A nanobody against a bacterial thioredoxin-like domain

A glutamate stands midway along a helix of the target, a bacterial thioredoxin-like fold domain-containing protein, its charged side chain set among alanines, a methionine and a leucine. This helix and a neighbouring strand form the site for a 124-residue nanobody. All structures here are computed, and every change in binding reflects a model's prediction for the interface rather than a measurement.

The target sequence is: MKKIQVLGPGCAKCSQTAEMITAAALKQKVEVEVTKVTDLKVMLSFGILSTPAVVVEGTLVHSGSVPKLEQILDWLKPYPLRRPLVRLRPC

The starting nanobody is: QVQLQESGGGLVQAGDSLRLSCAASGRTFGISIMGWFRQAPGKEREFVAGIFWSIGYTHYADFVKGRFTISRDNVKNTVYLQMNSLKPEDTAVYYCAASDSVTDIRRAERYEYWGQGTQVTVSS

In silico complex, binder last:
Amino acid sequence: MKKIQVLGPGCAKCSQTAEMITAAALKQKVEVEVTKVTDLKVMLSFGILSTPAVVVEGTLVHSGSVPKLEQILDWLKPYPLRRPLVRLRPC
Amino acid sequence: QVQLQESGGGLVQAGDSLRLSCAASGRTFGISIMGWFRQAPGKEREFVAGIFWSIGYTHYADFVKGRFTISRDNVKNTVYLQMNSLKPEDTAVYYCAASDSVTDIRRAERYEYWGQGTQVTVSS
Repeated sequence: MKKIQVLGPGCAKCSQTAEMITAAALKQKVEVEVTKVTDLKVMLSFGILSTPAVVVEGTLVHSGSVPKLEQILDWLKPYPLRRPLVRLRPC
Repeated sequence: QVQLQESGGGLVQAGDSLRLSCAASGRTFGISIMGWFRQAPGKEREFVAGIFWSIGYTHYADFVKGRFTISRDNVKNTVYLQMNSLKPEDTAVYYCAASDSVTDIRRAERYEYWGQGTQVTVSS
């Protein structure tokens, strides 16, 4: 289960972003936990100056706009095969 | 602090149509998802259809097979379920539900607010 946070002050674009991510996950049959985060301390900890912002598994991947569906789909993909291949291929 | 009121249920014959309504009142501006569930006697409550409030995206249970349509009216804070080609197996109490959080729209335990239900009975 992938954990995704949408950071922002609770504006309409933040809600739209959270809904887009959740709906995309449902359509792709991917289990996610999407949380809307409005805590200023959390936003500052990621250095966020513009919202909505998206944090995937603790990593800031997007800020300053509602993301495109194409971007959302990339965040929902499992590890690419080549990532496991690199880690599983000793020299 | 959100109240949901279903209406539009009744007794119909197989092949008929019904339109259910669910009016939301109270502090509704924070609602992120709304959905319809149903429960026949002795069975578990099951997801029928849901809608993401801001983006308008809809999702349906597989058994719906295009027979039902969920829609919304943002001005009236009302969600509708148009049920066409009704079958006797559609007989159940239909419940409207809503949540302030973005959650798995299919899972009843993720919904915070529930209506009292409206009976739909489809005779053969």

Numbering is sequential along each chain and follows no antibody scheme. The glutamate is target Glu19. Binder Ser54 and the Ile55 backbone, both in CDR2, hydrogen-bond to it, while Phe52, Ile55, Tyr57 and His59 cover the helix from Gln16 to Leu26. Binder Ser32 in CDR1 and Val102 in CDR3 reach target Lys36 on the strand. The starting design is the initial running best.

The first candidate combines Ser54→Trp with Val102→Leu and, benchmarked against the running best, ranks lower for predicted binding. Trp54 reaches target Ala12 and Ser15 but gives up serine's side-chain hydrogen bond to Glu19. Leu102 no longer meets target Lys36, and binder Phe52 leaves Leu26. Either mutation could be responsible, and neither is kept.

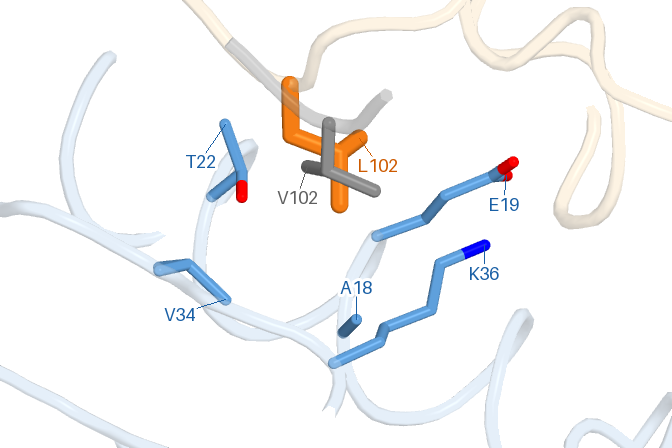
Val102→Leu near target Ala18, Glu19, Thr22, Val34 and Lys36, with the old side chain gray, the new one orange and target residues blue. The close-ups each come from a single predicted structure, whose polar contacts are dashed; a bond that most other predictions lack is treated as absent in the text.

Adding Ile33→Arg in CDR1 should make binding little different. Neither side chain holds a steady contact with the target. Elsewhere, binder Ser54 replaces Ile55 against target Gln16, and Tyr57 gains Leu26 and Lys27 as His59 and Arg106 leave Leu26. These exchanges may cancel, and Ile33 stays.

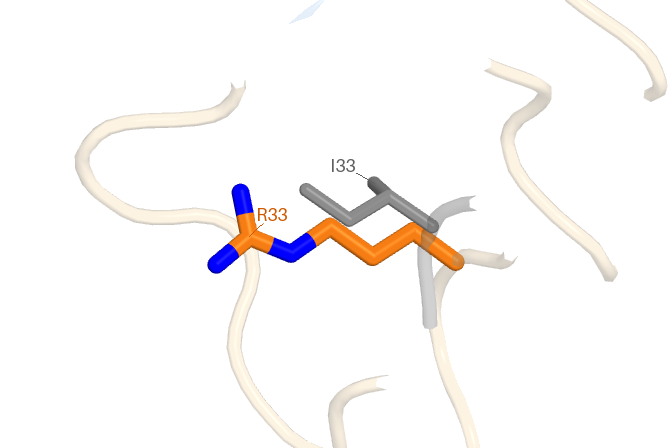
Ile33→Arg, with no target residue close enough to be drawn.

In the variant carrying Ile55→Leu and Tyr57→Val, predicted recognition of the target is far poorer. Ile55 ordinarily rests on target Gln16, Glu19 and Met20, and Tyr57 on Ala23, but the mutant cannot be placed reliably, so its contacts are unknown. Reshaping both side chains may remove too much of CDR2's fit to the helix. The pair is discarded.

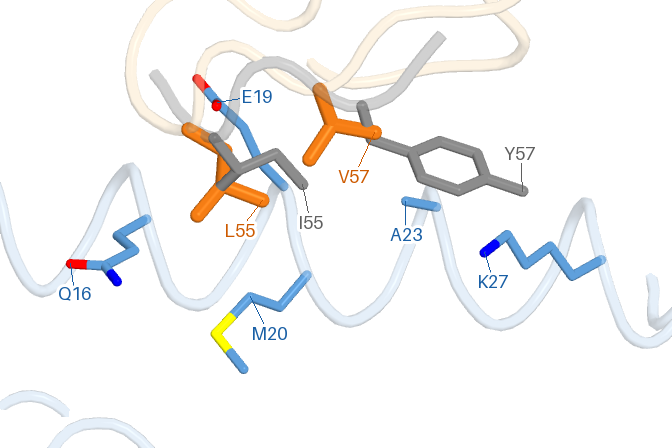
Ile55→Leu and Tyr57→Val near target Gln16, Glu19, Met20, Ala23 and Lys27.

Set against the running best, Asp104→Asn in CDR3 ranks higher for predicted binding. Asp104 only grazes target Leu26, Asn104 has no persistent contact, and binder Arg106 loses its packing on Leu26. The contacts do not explain the gain, although removing a negative charge could alter how the loop settles. This candidate becomes the running best.

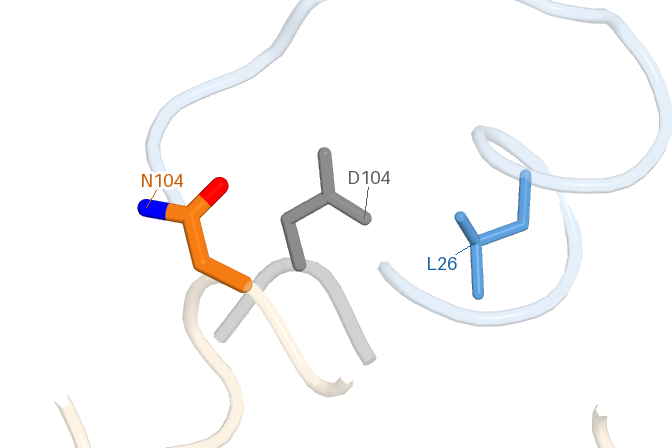
Asp104→Asn near target Leu26.

Introducing Ser32→His together with Val102→Leu is expected to leave binding about the same. In the running best, Ser32 lies against target Glu19 and hydrogen-bonds to Lys36; histidine bonds to both and also reaches Ser15. Leu102, however, loses target Thr22, and the hydrogen bonds from binder Asp100 to Lys36 and from Thr103 to the Val34 backbone disappear. Gains in CDR1 may balance losses in CDR3, and the pair is not adopted.

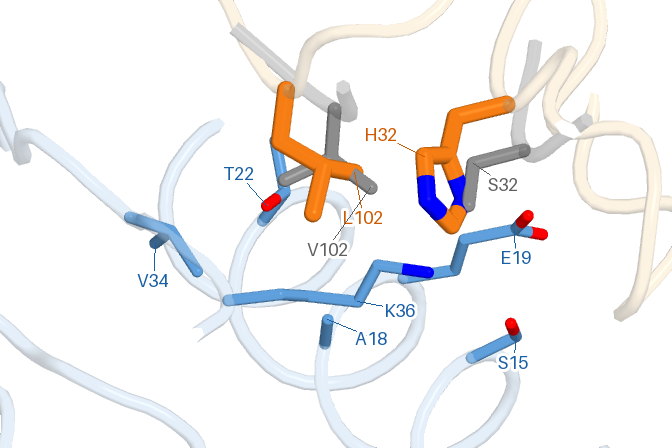
Ser32→His and Val102→Leu near target Ser15, Ala18, Glu19, Thr22, Val34 and Lys36.

With Val102→Leu alone, modelled recognition is poorer. Valine fits between helix and strand, touching target Ala18, Glu19, Thr22 and Val34. Leucine loses Val34, binder Ser32 leaves Glu19, and the backbone hydrogen bonds from Trp53 to Glu19 and Asp100 to Lys36 break. The longer side chain probably fits this space badly, which suggests that His32 compensates for it in the preceding candidate. Val102 stays.

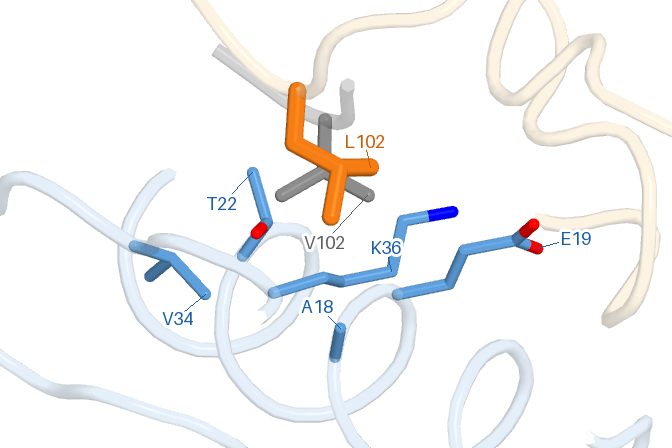
Val102→Leu near target Ala18, Glu19, Thr22, Val34 and Lys36.

The CDR2 pair Trp53→Ile and Tyr57→Ser ranks about level with the running best for predicted binding. Position 53 bonds to target Glu19 through its backbone, which isoleucine preserves. Tyr57 now lies across target Ala23 and Lys27, whereas serine merely brushes Ala23. Binder Ser32 gains a hydrogen bond to Glu19, perhaps offsetting that loss. Neither mutation is carried forward.

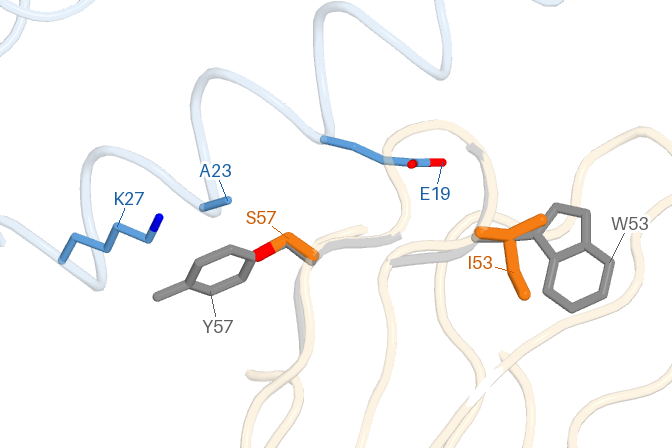
Trp53→Ile and Tyr57→Ser near target Glu19, Ala23 and Lys27.

Adding Tyr57→Ser by itself should make binding weaker. The small side chain again gives up the ring's packing on target Ala23 and Lys27, this time with no gain elsewhere. A broad ring seems suited to covering alanine's methyl group and lysine's aliphatic stem, and the comparison implies that Ile53 masks the cost of removing it. Tyr57 is retained.

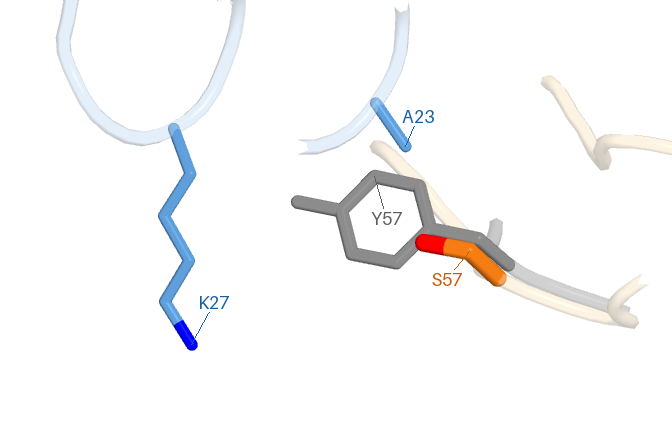
Tyr57→Ser near target Ala23 and Lys27.

In the variant with Ile31→Lys and Tyr57→Gln, computed recognition is poorer. Ile31 in CDR1 skims target Glu19, and lysine forms no lasting contact despite its complementary charge. Gln57 makes only glancing contact with Ala23 and Lys27. Binder Ser32 also leaves Glu19, and the backbone bonds of Trp53 and Asp100 are lost. The result agrees with a preference for the ring, but Lys31 may share the cost, and both are dropped.

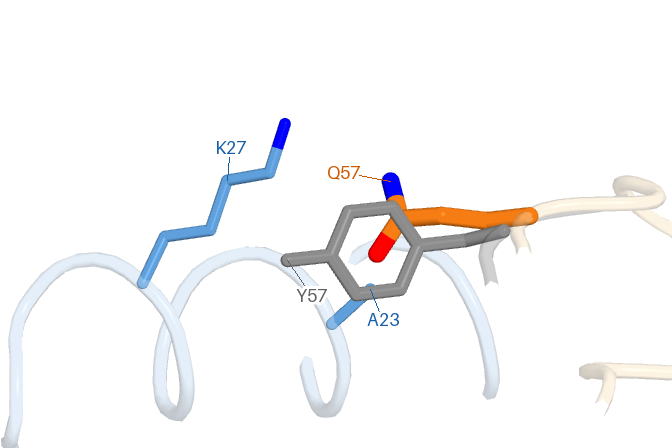
Tyr57→Gln near target Ala23 and Lys27.

Benchmarked against the running best, Ile55→Val ranks lower for predicted binding. Valine keeps the packing and backbone hydrogen bond with target Glu19 but, one carbon shorter, fails to reach Met20. That hydrophobic contact is the likely loss, and Ile55 stays.

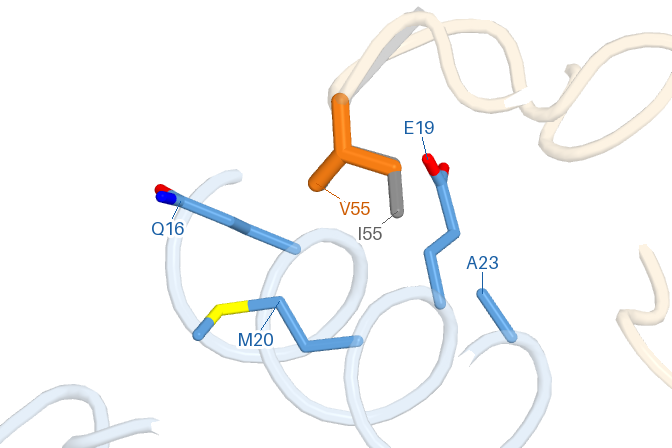
Ile55→Val near target Gln16, Glu19, Met20 and Ala23.

Adding Ser54→His is predicted to make binding tighter. Histidine preserves both backbone and side-chain hydrogen bonding to target Glu19 while its ring packs against Ala12, Ser15, Gln16 and Glu19. Binder Ser32 also gains a bond to Glu19. Histidine thus appears to combine serine's polar role with the kind of reach seen for tryptophan, and this candidate becomes the running best.

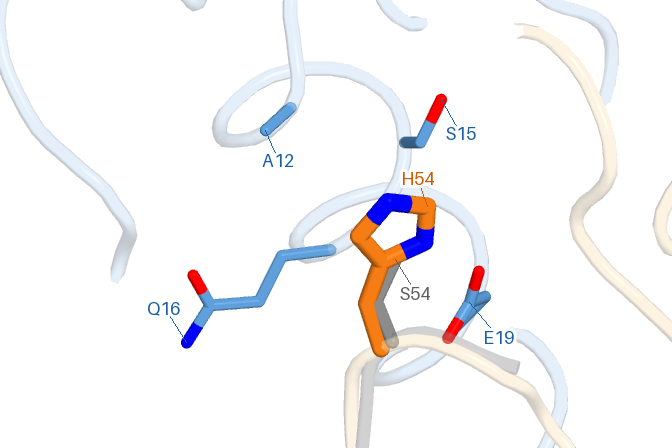
Ser54→His near target Ala12, Ser15, Gln16 and Glu19.

With Ser101→Thr and Ile105→Tyr in CDR3, predicted recognition is poorer. Thr101 comes within slight contact of target Val34, Tyr105 packs on Leu26 where isoleucine only grazes it, and Tyr57 picks up Lys27. Yet binder Ser32 loses its bond to Glu19, Ile55 leaves Gln16, and Val102 leaves Ala18. Added bulk at the edge may disturb the centre of the interface, and the pair is set aside.

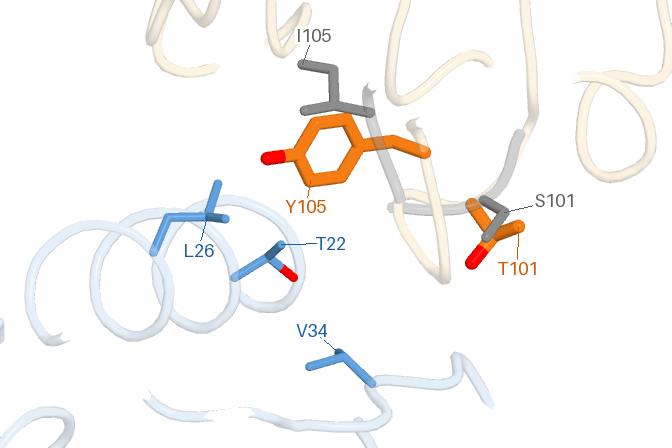
Ser101→Thr and Ile105→Tyr near target Thr22, Leu26 and Val34.

The candidate combining His59→Val with Asp100→Trp ranks above the running best for predicted binding. Val59 surrenders most of histidine's contact with target Leu26. Trp100 keeps the backbone hydrogen bond to target Lys36 and adds packing against it, while binder Tyr57 gains contact with Lys27. An indole lying along the lysine is a plausible benefit, but neither mutation is tested alone. Both enter the running best.

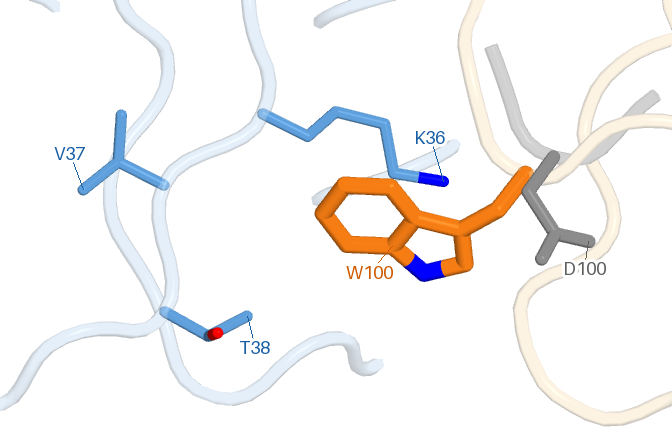
Asp100→Trp near target Lys36, Val37 and Thr38.

Adding Ile55→His and Trp100→Glu should make binding much weaker. His55 still contacts target Glu19 and Met20 but loses Gln16. Glu100 keeps the backbone bond to Lys36 without tryptophan's packing, and no salt bridge appears in its place. Binder Thr103 also loses its bond to the Val34 backbone. Placing polar groups at both packing positions probably loosens the hold on helix and strand together, and neither is kept.

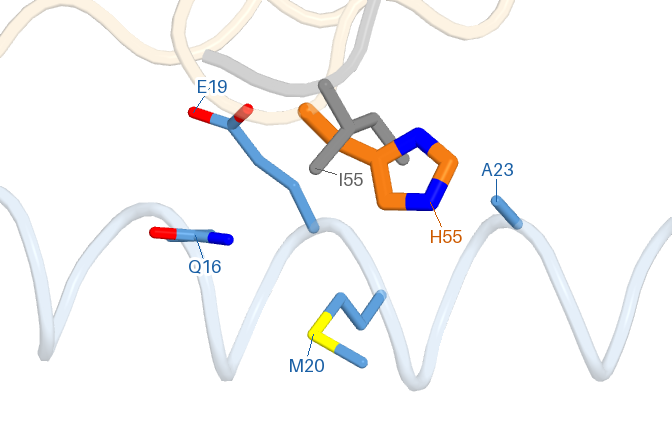
Ile55→His near target Gln16, Glu19, Met20 and Ala23.

In the variant with Ile55→Pro and Val59→Trp, modelled recognition is far poorer. No dependable binding arrangement emerges, so explanations are tentative. Proline lacks the backbone NH that could donate a hydrogen bond to target Glu19, and it constrains the loop. Tryptophan might also crowd Leu26, which valine scarcely contacts. The running best is unchanged.

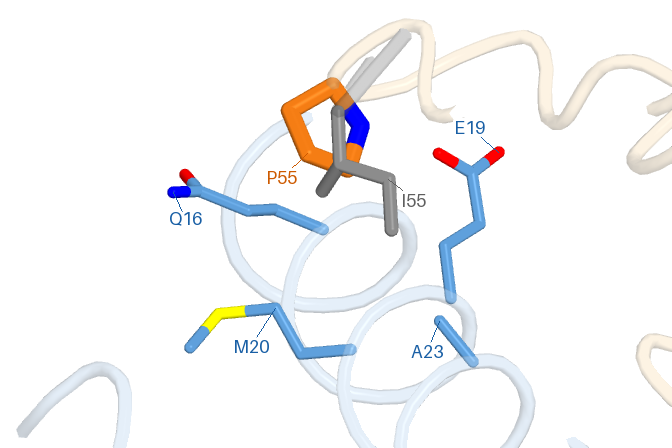
Ile55→Pro near target Gln16, Glu19, Met20 and Ala23.

Compared with the running best, Phe29→Tyr in CDR1 ranks about equally for predicted binding. Phenylalanine brushes target Gly10, and tyrosine extends this light contact to Cys11. The added hydroxyl seems to find little to do at this margin, and Phe29 stays.

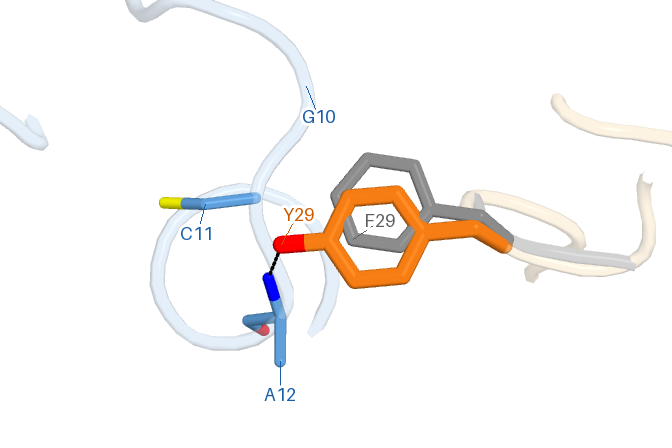
Phe29→Tyr near target Gly10, Cys11 and Ala12.

The best design overall carries Ser54→His, His59→Val, Asp100→Trp and Asp104→Asn. Its predicted binding is far better than that of the start, and its interface is modelled with confidence.

Its sequence is: QVQLQESGGGLVQAGDSLRLSCAASGRTFGISIMGWFRQAPGKEREFVAGIFWHIGYTVYADFVKGRFTISRDNVKNTVYLQMNSLKPEDTAVYYCAASWSVTNIRRAERYEYWGQGTQVTVSS

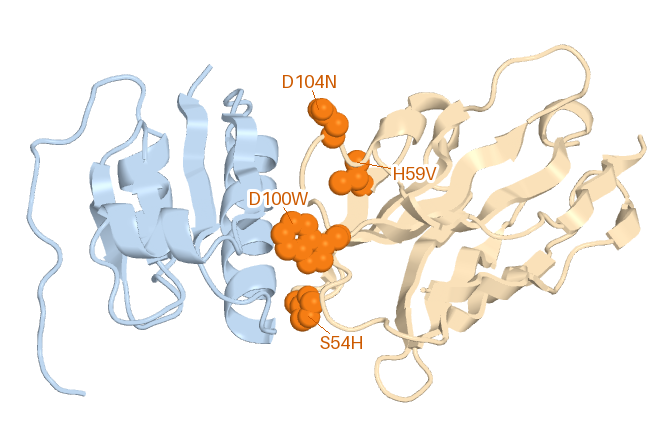
The final complex, with the target pale blue, the binder pale orange and side chains that differ from the start as orange spheres.

The predictions favor a binder that surrounds target Glu19 with hydrogen bonds and packs closely along its helix. Binder Ser32 and the CDR2 backbone supply such bonds, as does His54, whose polar ring also covers the preceding turns. Position 55 favors isoleucine, hydrophobic and long enough to reach Met20, while aromatic Phe52 and Tyr57 cover the helix from Thr22 to Lys27. Compact Val102 suits the space between helix and strand. Along the strand, Thr103 bonds to the Val34 backbone, and Gly30, Ser32 and Trp100 bond to Lys36, with Trp100 adding packing that may contribute. Neutral asparagine is preferred to aspartate at 104, for reasons the contacts leave open.

The predictions disfavor shortening Ile55, or stripping the ring from 57 or lengthening Val102 without a compensating change. Leucine, histidine or proline at 55, glutamate at 100 and extra bulk at 101 and 105 also warrant caution, although each is tested only alongside another mutation.